The target is an ArsR/SmtB family transcription factor from Maritimibacter: MSLVQTFAALADPTRLALVSQLAGGPANVSELSEAHSLSQPAISKHLKVLEKAGLIETTVQGQTRPRKLVANNLQQVDLWLNAFRSLWDARLDRLGDFLDDGEDLQ

The starting design, a 73-residue minibinder, is: SIKKEVAREAQEFLEEALPLLETMIDELSEALEKGEDIDPEIAEILRQILRTLQQMHKNGEKIAEKVEAVLAQ

Here is the predicted structure of the unmutated complex.
């Protein structure tokens, strides 16, 4: 699983909403399309991005093909998000220190 | 001033970034609140992610307050 593909897959509000719904259980394209008010082709395109990143997988249940989250790969997201938090905090803390400096260079 | 120019640029960044964090936090919080059917392993991973996002948002809000104070001078 590529770090770049993983973060590209999650850097989209629609794909985040799909992940949040799939956290409540598997869902097929039709269910996701209705829940998010998007066409099935649009939902399928988003799901392909998530599946290529390894964040979801397609299962088979009778004649339906529900998507579900892949727990191990979600754990990798958590690990990398913590690394990003460290960079986020360091950059913001340095900015905060700069803004707190008593010198105003107007 | 340089300080106000940096504060303006930081404000623009945070006005874009903080709502995205808020959306992610809200979506994950809602999913966990519904949690009767969530796989326990997935639920624990999502709680870890949620905590990290909340920490980032808290620091981002702290800095946003400093930015507003600088721009108000």
């Amino acid at each position: 699983m590529s770090l770049v593909q993983t973060f590209a897959a999650l850097a989209d509000p629609t794909r985040l909403a799909l992940v949040s719904q799939l956290a409540g259980g598997p869902a097929n394209v039709s269910e996701l399309s209705e829940a998010h008010s998007l066409s099935q082709p649009a939902i399928s395109k988003h799901l392909k991005v998530l599946e290529k990143a390894g964040l979801i997988e397609t299962t088979v249940q009778g004649q339906t093909r529900p998507r579900k989250l892949v727990a191990n790969n979600l754990q990798q997201v958590d690990l990398w998000l913590n690394a990003f938090r460290s960079l986020w905090d360091a950059r913001l803390d340095r900015l905060g220190d700069f803004l707190d400096d008593g010198e105003d260079l107007q | 001033s340089i300080k106000k120019e940096v504060a303006r640029e930081a404000q623009e960044f945070l006005e874009e970034a903080l709502p995205l964090l808020e959306t992610m936090i809200d979506e994950l919080s809602e999913a966990l609140e519904k949690g009767e059917d969530i796989d326990p392993e997935i639920a624990e991973i999502l709680r870890q992610i949620l905590r990290t996002l909340q920490q980032m948002h808290k620091n981002g809000e702290k800095i946003a307050e400093k930015v507003e104070a600088v721009l108000a001078q």

The binder's two helices lie along a mostly helical site. One end includes the target's L16, S20 and A23, the middle runs from its L69 through L74 and L81 to W88, and the other end reaches its F98, L99 and D100. Every structure and every verdict on binding here is computed rather than measured. Each trial mutates the baseline, meaning the best binder so far.

Trial 1 is A31H/L53K, and the bottom line is far poorer predicted binding. In the baseline, binder A31 rests against target S20 and binder L53 against target L81. The variant cannot be placed reliably. A bulky ring in a tight spot or a charge beside leucine could be responsible.

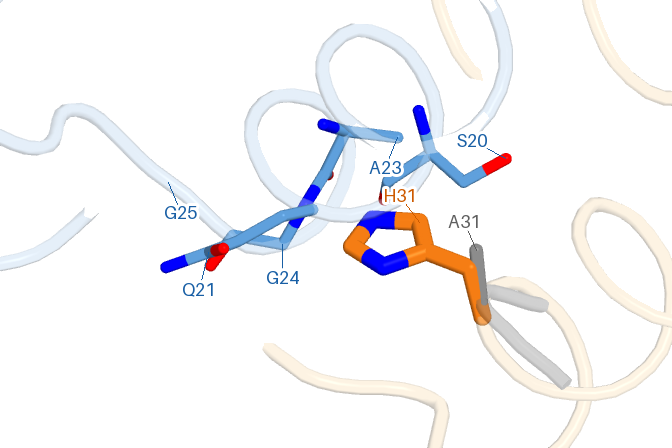
A31H is overlaid on the earlier pose near target S20, Q21 and A23, with the old side chain gray, the new one orange and target residues blue. Throughout, dashed lines are the polar contacts of just the one model drawn; a bond that most other predictions lack is treated as absent in the text.

In trial 2, I42Y/I45Y is predicted to disfavor binding. Binder position 42 keeps target L69 and adds A23, A71 and L74, while position 45 keeps target L74 and Q75 but loses A71. More contact need not mean a better fit, and this patch may suit aliphatic side chains better than aromatic rings.

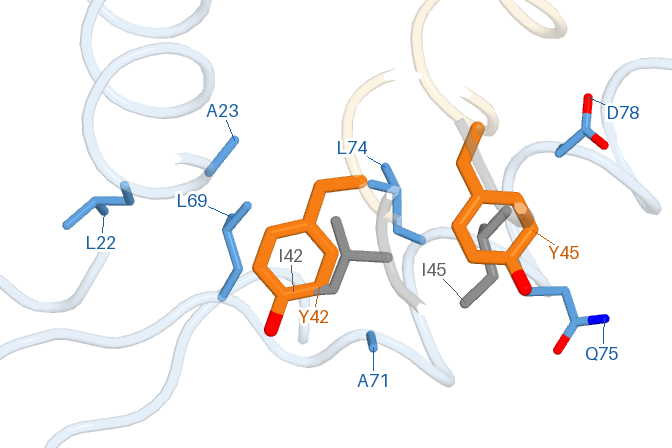
I42Y/I45Y is shown with target A23, L69, A71, L74 and Q75.

In terms of predicted binding, trial 3, E41L/I42L/M56Q, is a large step backward. The original residues meet the target at A71, at L69, and at R85 and W88, respectively. No trustworthy arrangement emerges for the variant. Putting polar glutamine beside the target's tryptophan is one plausible cost among the three mutations.

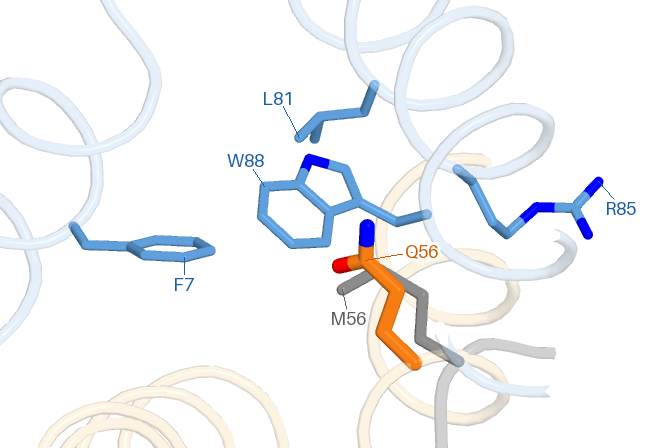
M56Q is shown with target L81, R85 and W88.

Trial 4 tests A10M/K62R, and predicted binding comes out about the same. Binder M10 reaches target L92 and L95, where alanine only grazes L95, and binder R62 turns a faint contact with target D93 into a salt bridge. Binder I63 loses target L95, however, which may offset these gains.

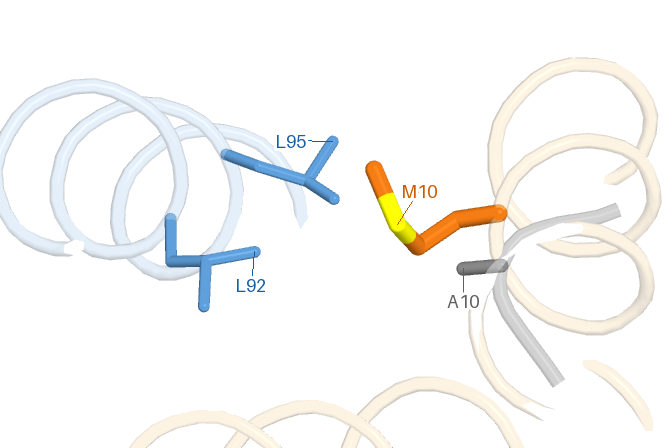
A10M is shown beside target L92 and L95.

A7K/E27F, in trial 5, is expected to work against binding. Binder K7 leans more fully on target L99 than alanine does, but binder K3 loses its side-chain contact there. Position 27 shifts from target A17 to L16. The contacts are largely traded and do not clearly explain the decline.

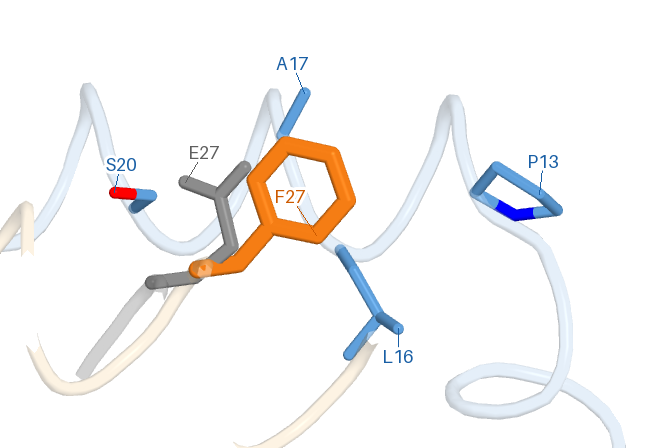
E27F is shown among target P13, L16, A17 and S20.

Trial 6, A17I/V67E, is neither a gain nor a loss in predicted binding. Binder position 17 meets target W88 with either side chain, and position 67 stays at the fringe of target L99. Nearby, binder L14 gains target W88, while binder N59 trades its hydrogen bond to target D93 for contact with L92.

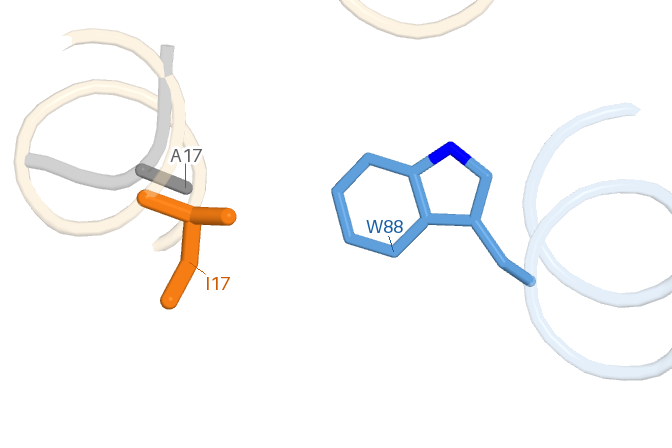
A17I is shown next to target W88.

For trial 7, L28R/I45E, the verdict is much poorer predicted binding. Binder L28 only brushes target S20, whereas binder I45 nestles among target A71, L74 and Q75. The variant has no dependable placement. Both mutations replace hydrocarbon with charge, which is probably costly at the more engaged position 45.

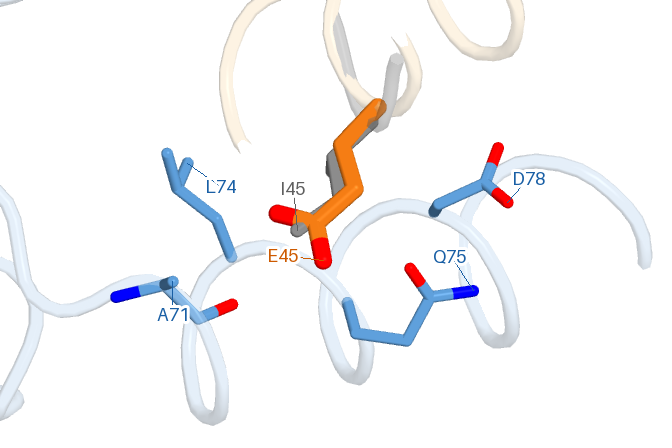
I45E is overlaid on the earlier pose beside target A71, L74, Q75 and D78.

In trial 8, L21D/I49D/G60M strongly disfavors modelled binding. In the baseline, binder L21 touches target W88, binder I49 lies against target D78 and L81, and binder G60 skims target W88 and L92. The new complex is too uncertain to read. Aspartates would remove nonpolar surface, and the one at position 49 might also repel target D78.

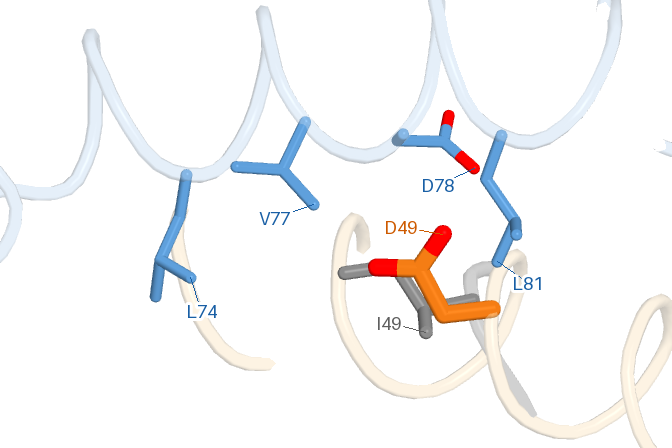
I49D is overlaid on the earlier pose beside target L74, V77, D78 and L81.

Trial 9, V6M/L28G, leaves predicted binding level with the baseline. Methionine keeps valine's contact with target F98, and glycine gives up only a glancing touch on target S20. The binder's L28 side chain therefore seems dispensable, although this does not show that arginine would fit there.

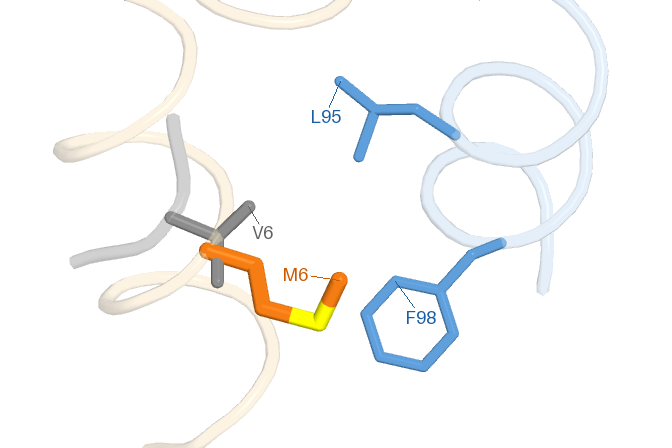
V6M is shown with target L95 and F98.

Trial 10 makes A7H/A31T/M56R, and the result is far poorer predicted binding. Binder A7 lies near target L99, A31 against target S20, and M56 against target R85 and W88. The variant finds no convincing position. Arginine at 56 could repel target R85, though crowding at 31 is also possible.

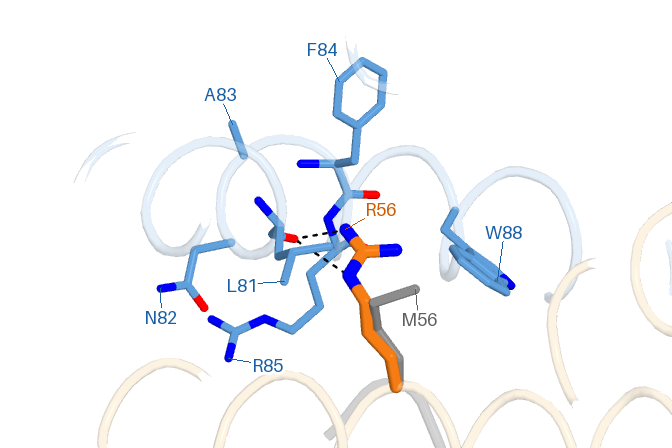
M56R is shown with target L81, F84, R85 and W88.

K34R/Q48S, in trial 11, is predicted to favor binding. Binder Q48 hardly reaches target Q75 and D78, whereas the shorter serine forms a hydrogen bond to D78. Position 34 has no lasting target contact before or after, so the serine is the likelier contributor, though it is not tested alone. Both mutations enter the baseline.

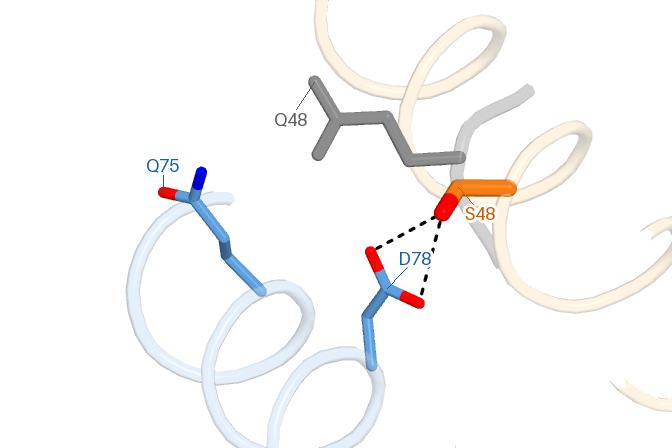
Q48S is shown beside target Q75 and D78.

In terms of predicted binding, trial 12, E27Y/I38S/I49M, is an improvement over that baseline. Binder Y27 settles against target L16, where glutamate only skirts target A17 and S20. In the binder's loop, position 38 trades contact with target A23 for a hydrogen bond to the backbone of G24. Binder M49 keeps target D78 and L81 and adds L74 and V77, suggesting that its flexible chain fills the nonpolar patch more fully. Binder R34 also now meets target Q21, while binder Q55 loses its hydrogen bond to target R85. The credit cannot be divided, and all three mutations are carried forward.

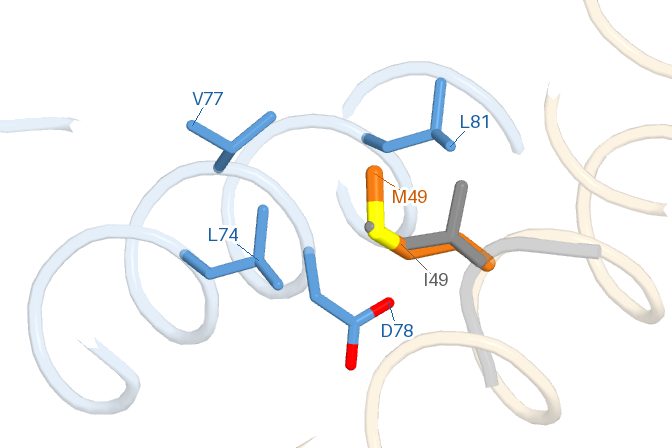
I49M is shown among target L74, V77, D78 and L81.

The bottom line on trial 13, E16G/Y27K/G35A, is essentially unchanged predicted binding, so the baseline stays. Binder position 16 remains off the interface, K27 loosens the contact with target L16, and A35 firms up one with target A23. Either the tyrosine matters little or the changes cancel.

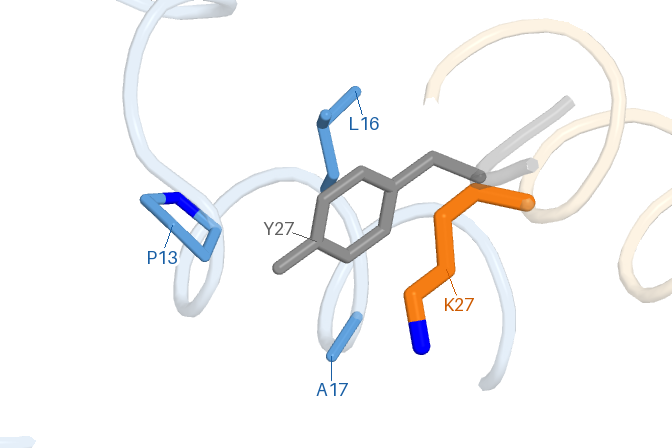
Y27K is shown with target P13, L16 and A17.

In trial 14, R34E/Q55E/K66A disfavors computed binding. Position 34 loses target Q21, position 66 loses its salt bridge to target D100, and binder S38 lets go of target G24. Binder E55 stays marginal to target R85 despite their opposite charges. The lost contacts at both ends of the site plausibly add up.

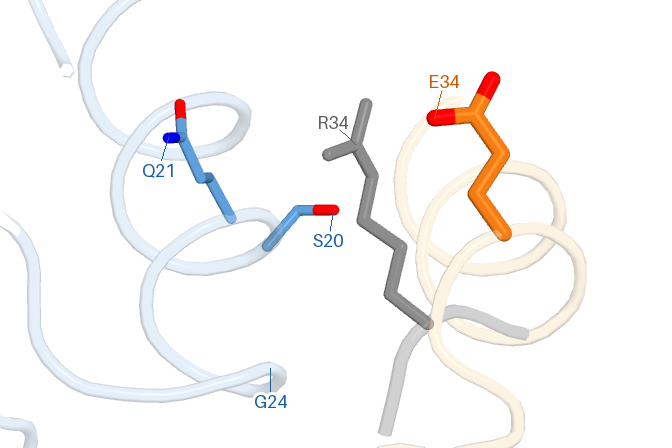
R34E is shown near target S20, Q21 and G24.

Trial 15, A31K/R34Q/L53Q, falls far behind the baseline in predicted binding. Binder K31 still touches target S20 but lacks the backbone hydrogen bond made by alanine. Binder Q34 loses target Q21, Q53 scarcely reaches target L81, and Y27 leaves target L16. As in trial 1, positions 31 and 53 change together, so their effects cannot be separated.

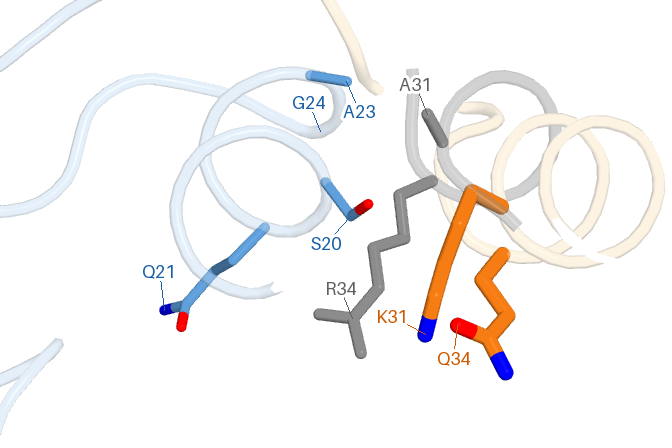
A31K/R34Q is shown with target S20, Q21, A23 and G24.

For trial 16, Y27M/I42V/T52Q, the verdict is poorer predicted binding. Binder M27 retains target L16, and binder Q52 adds hydrogen bonds to target N82 and R85. The smaller V42 holds target L69 and A71 but loses A23 and L74. That lost packing may outweigh the new hydrogen bonds, which must compete with water.

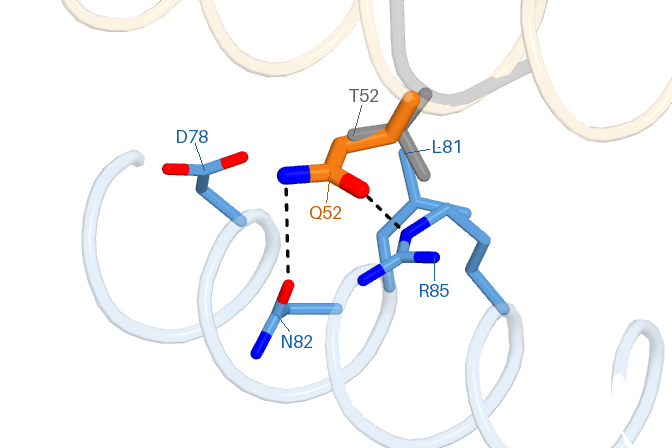
T52Q is shown with target D78, L81, N82 and R85.

K4R/R34G, in trial 17, is predicted to weaken binding. Position 4 goes from no stable contact to a faint one with target D104. Glycine at 34 gives up target Q21, and binder S38 no longer rests against target G24. Since glycine also tends to loosen helices, it may unsettle the neighboring loop.

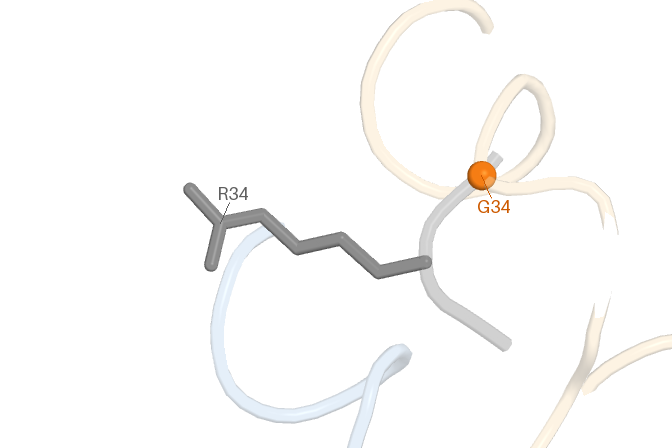
R34G is shown with the old binder overlaid on the new pose and no target residue close enough to draw.

Trial 18, A10H/L14K, is a large step backward in modelled binding. Binder A10 and L14 only lightly touch target L95 and L92, respectively, and their replacements hold no contact. Further along, binder K3 and V6 lose target F98, and binder K66 sits less closely against target D100. Polar side chains on this nonpolar face may displace that whole end of the interface.

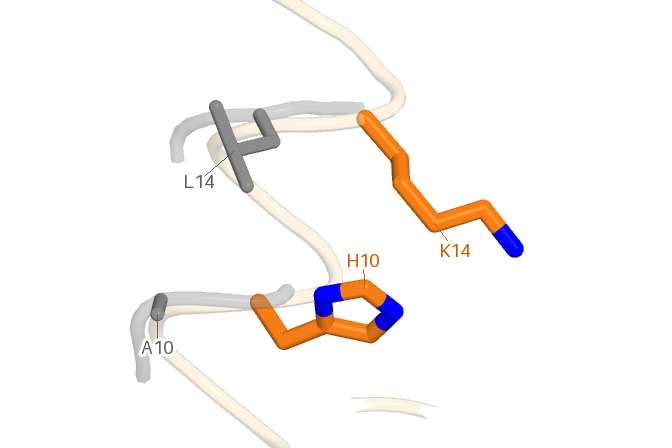
A10H/L14K is shown with the old binder overlaid on the new pose and no target residue within drawing range.

Trial 19 is L14E/G35E/I42Y, and it yields poorer predicted binding. Binder E14 loses a light touch on target L92, and position 35 drifts from the edge of target A23 and G24 toward S20. Binder Y42 exchanges target L69 and A71 for V19 and hydrogen bonds to S20. Binder A31 and R34 lose their packing against target S20 and Q21, suggesting that the new contacts come at the expense of existing ones.

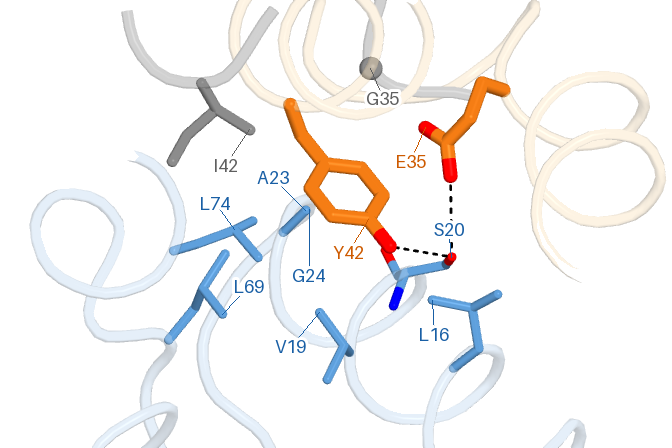
G35E/I42Y is shown with target V19, S20, A23, L69 and L74.

The best design overall is that of trial 12, which carries E27Y/K34R/I38S/Q48S/I49M and is predicted to bind far better than the start: SIKKEVAREAQEFLEEALPLLETMIDYLSEALERGEDSDPEIAEILRSMLRTLQQMHKNGEKIAEKVEAVLAQ

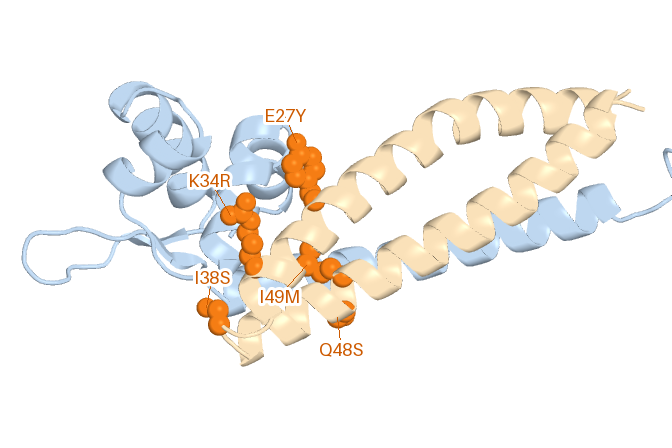
The final complex is shown with the target pale blue, the binder pale orange and the side chains that differ from the start as orange spheres.

The predictions favor a nonpolar stripe along the binder's second helix. It has isoleucines at 42 and 45 around target A71 and L74, methionine at 49 and leucine at 53 by target L81, and methionine at 56 against target W88, which binder F13, A17 and L21 also surround. Binder V6, I63 and V70 extend this surface over the target's L92, L95, F98 and L99.

Around the stripe, the favored design has serines at 38 and 48 for hydrogen bonds to target G24 and D78, asparagine at 59 for target D89 and D93, arginine at 34 by target Q21, and lysine at 66 for target D100. A small alanine at 31 fits against target S20.

Because the mutations come in groups, these preferences are inferences. On that footing, the predictions argue against charged or strongly polar residues in the stripe or at binder positions 10 and 14, tyrosine or valine at 42, larger side chains at 31, and giving up the arginine at 34.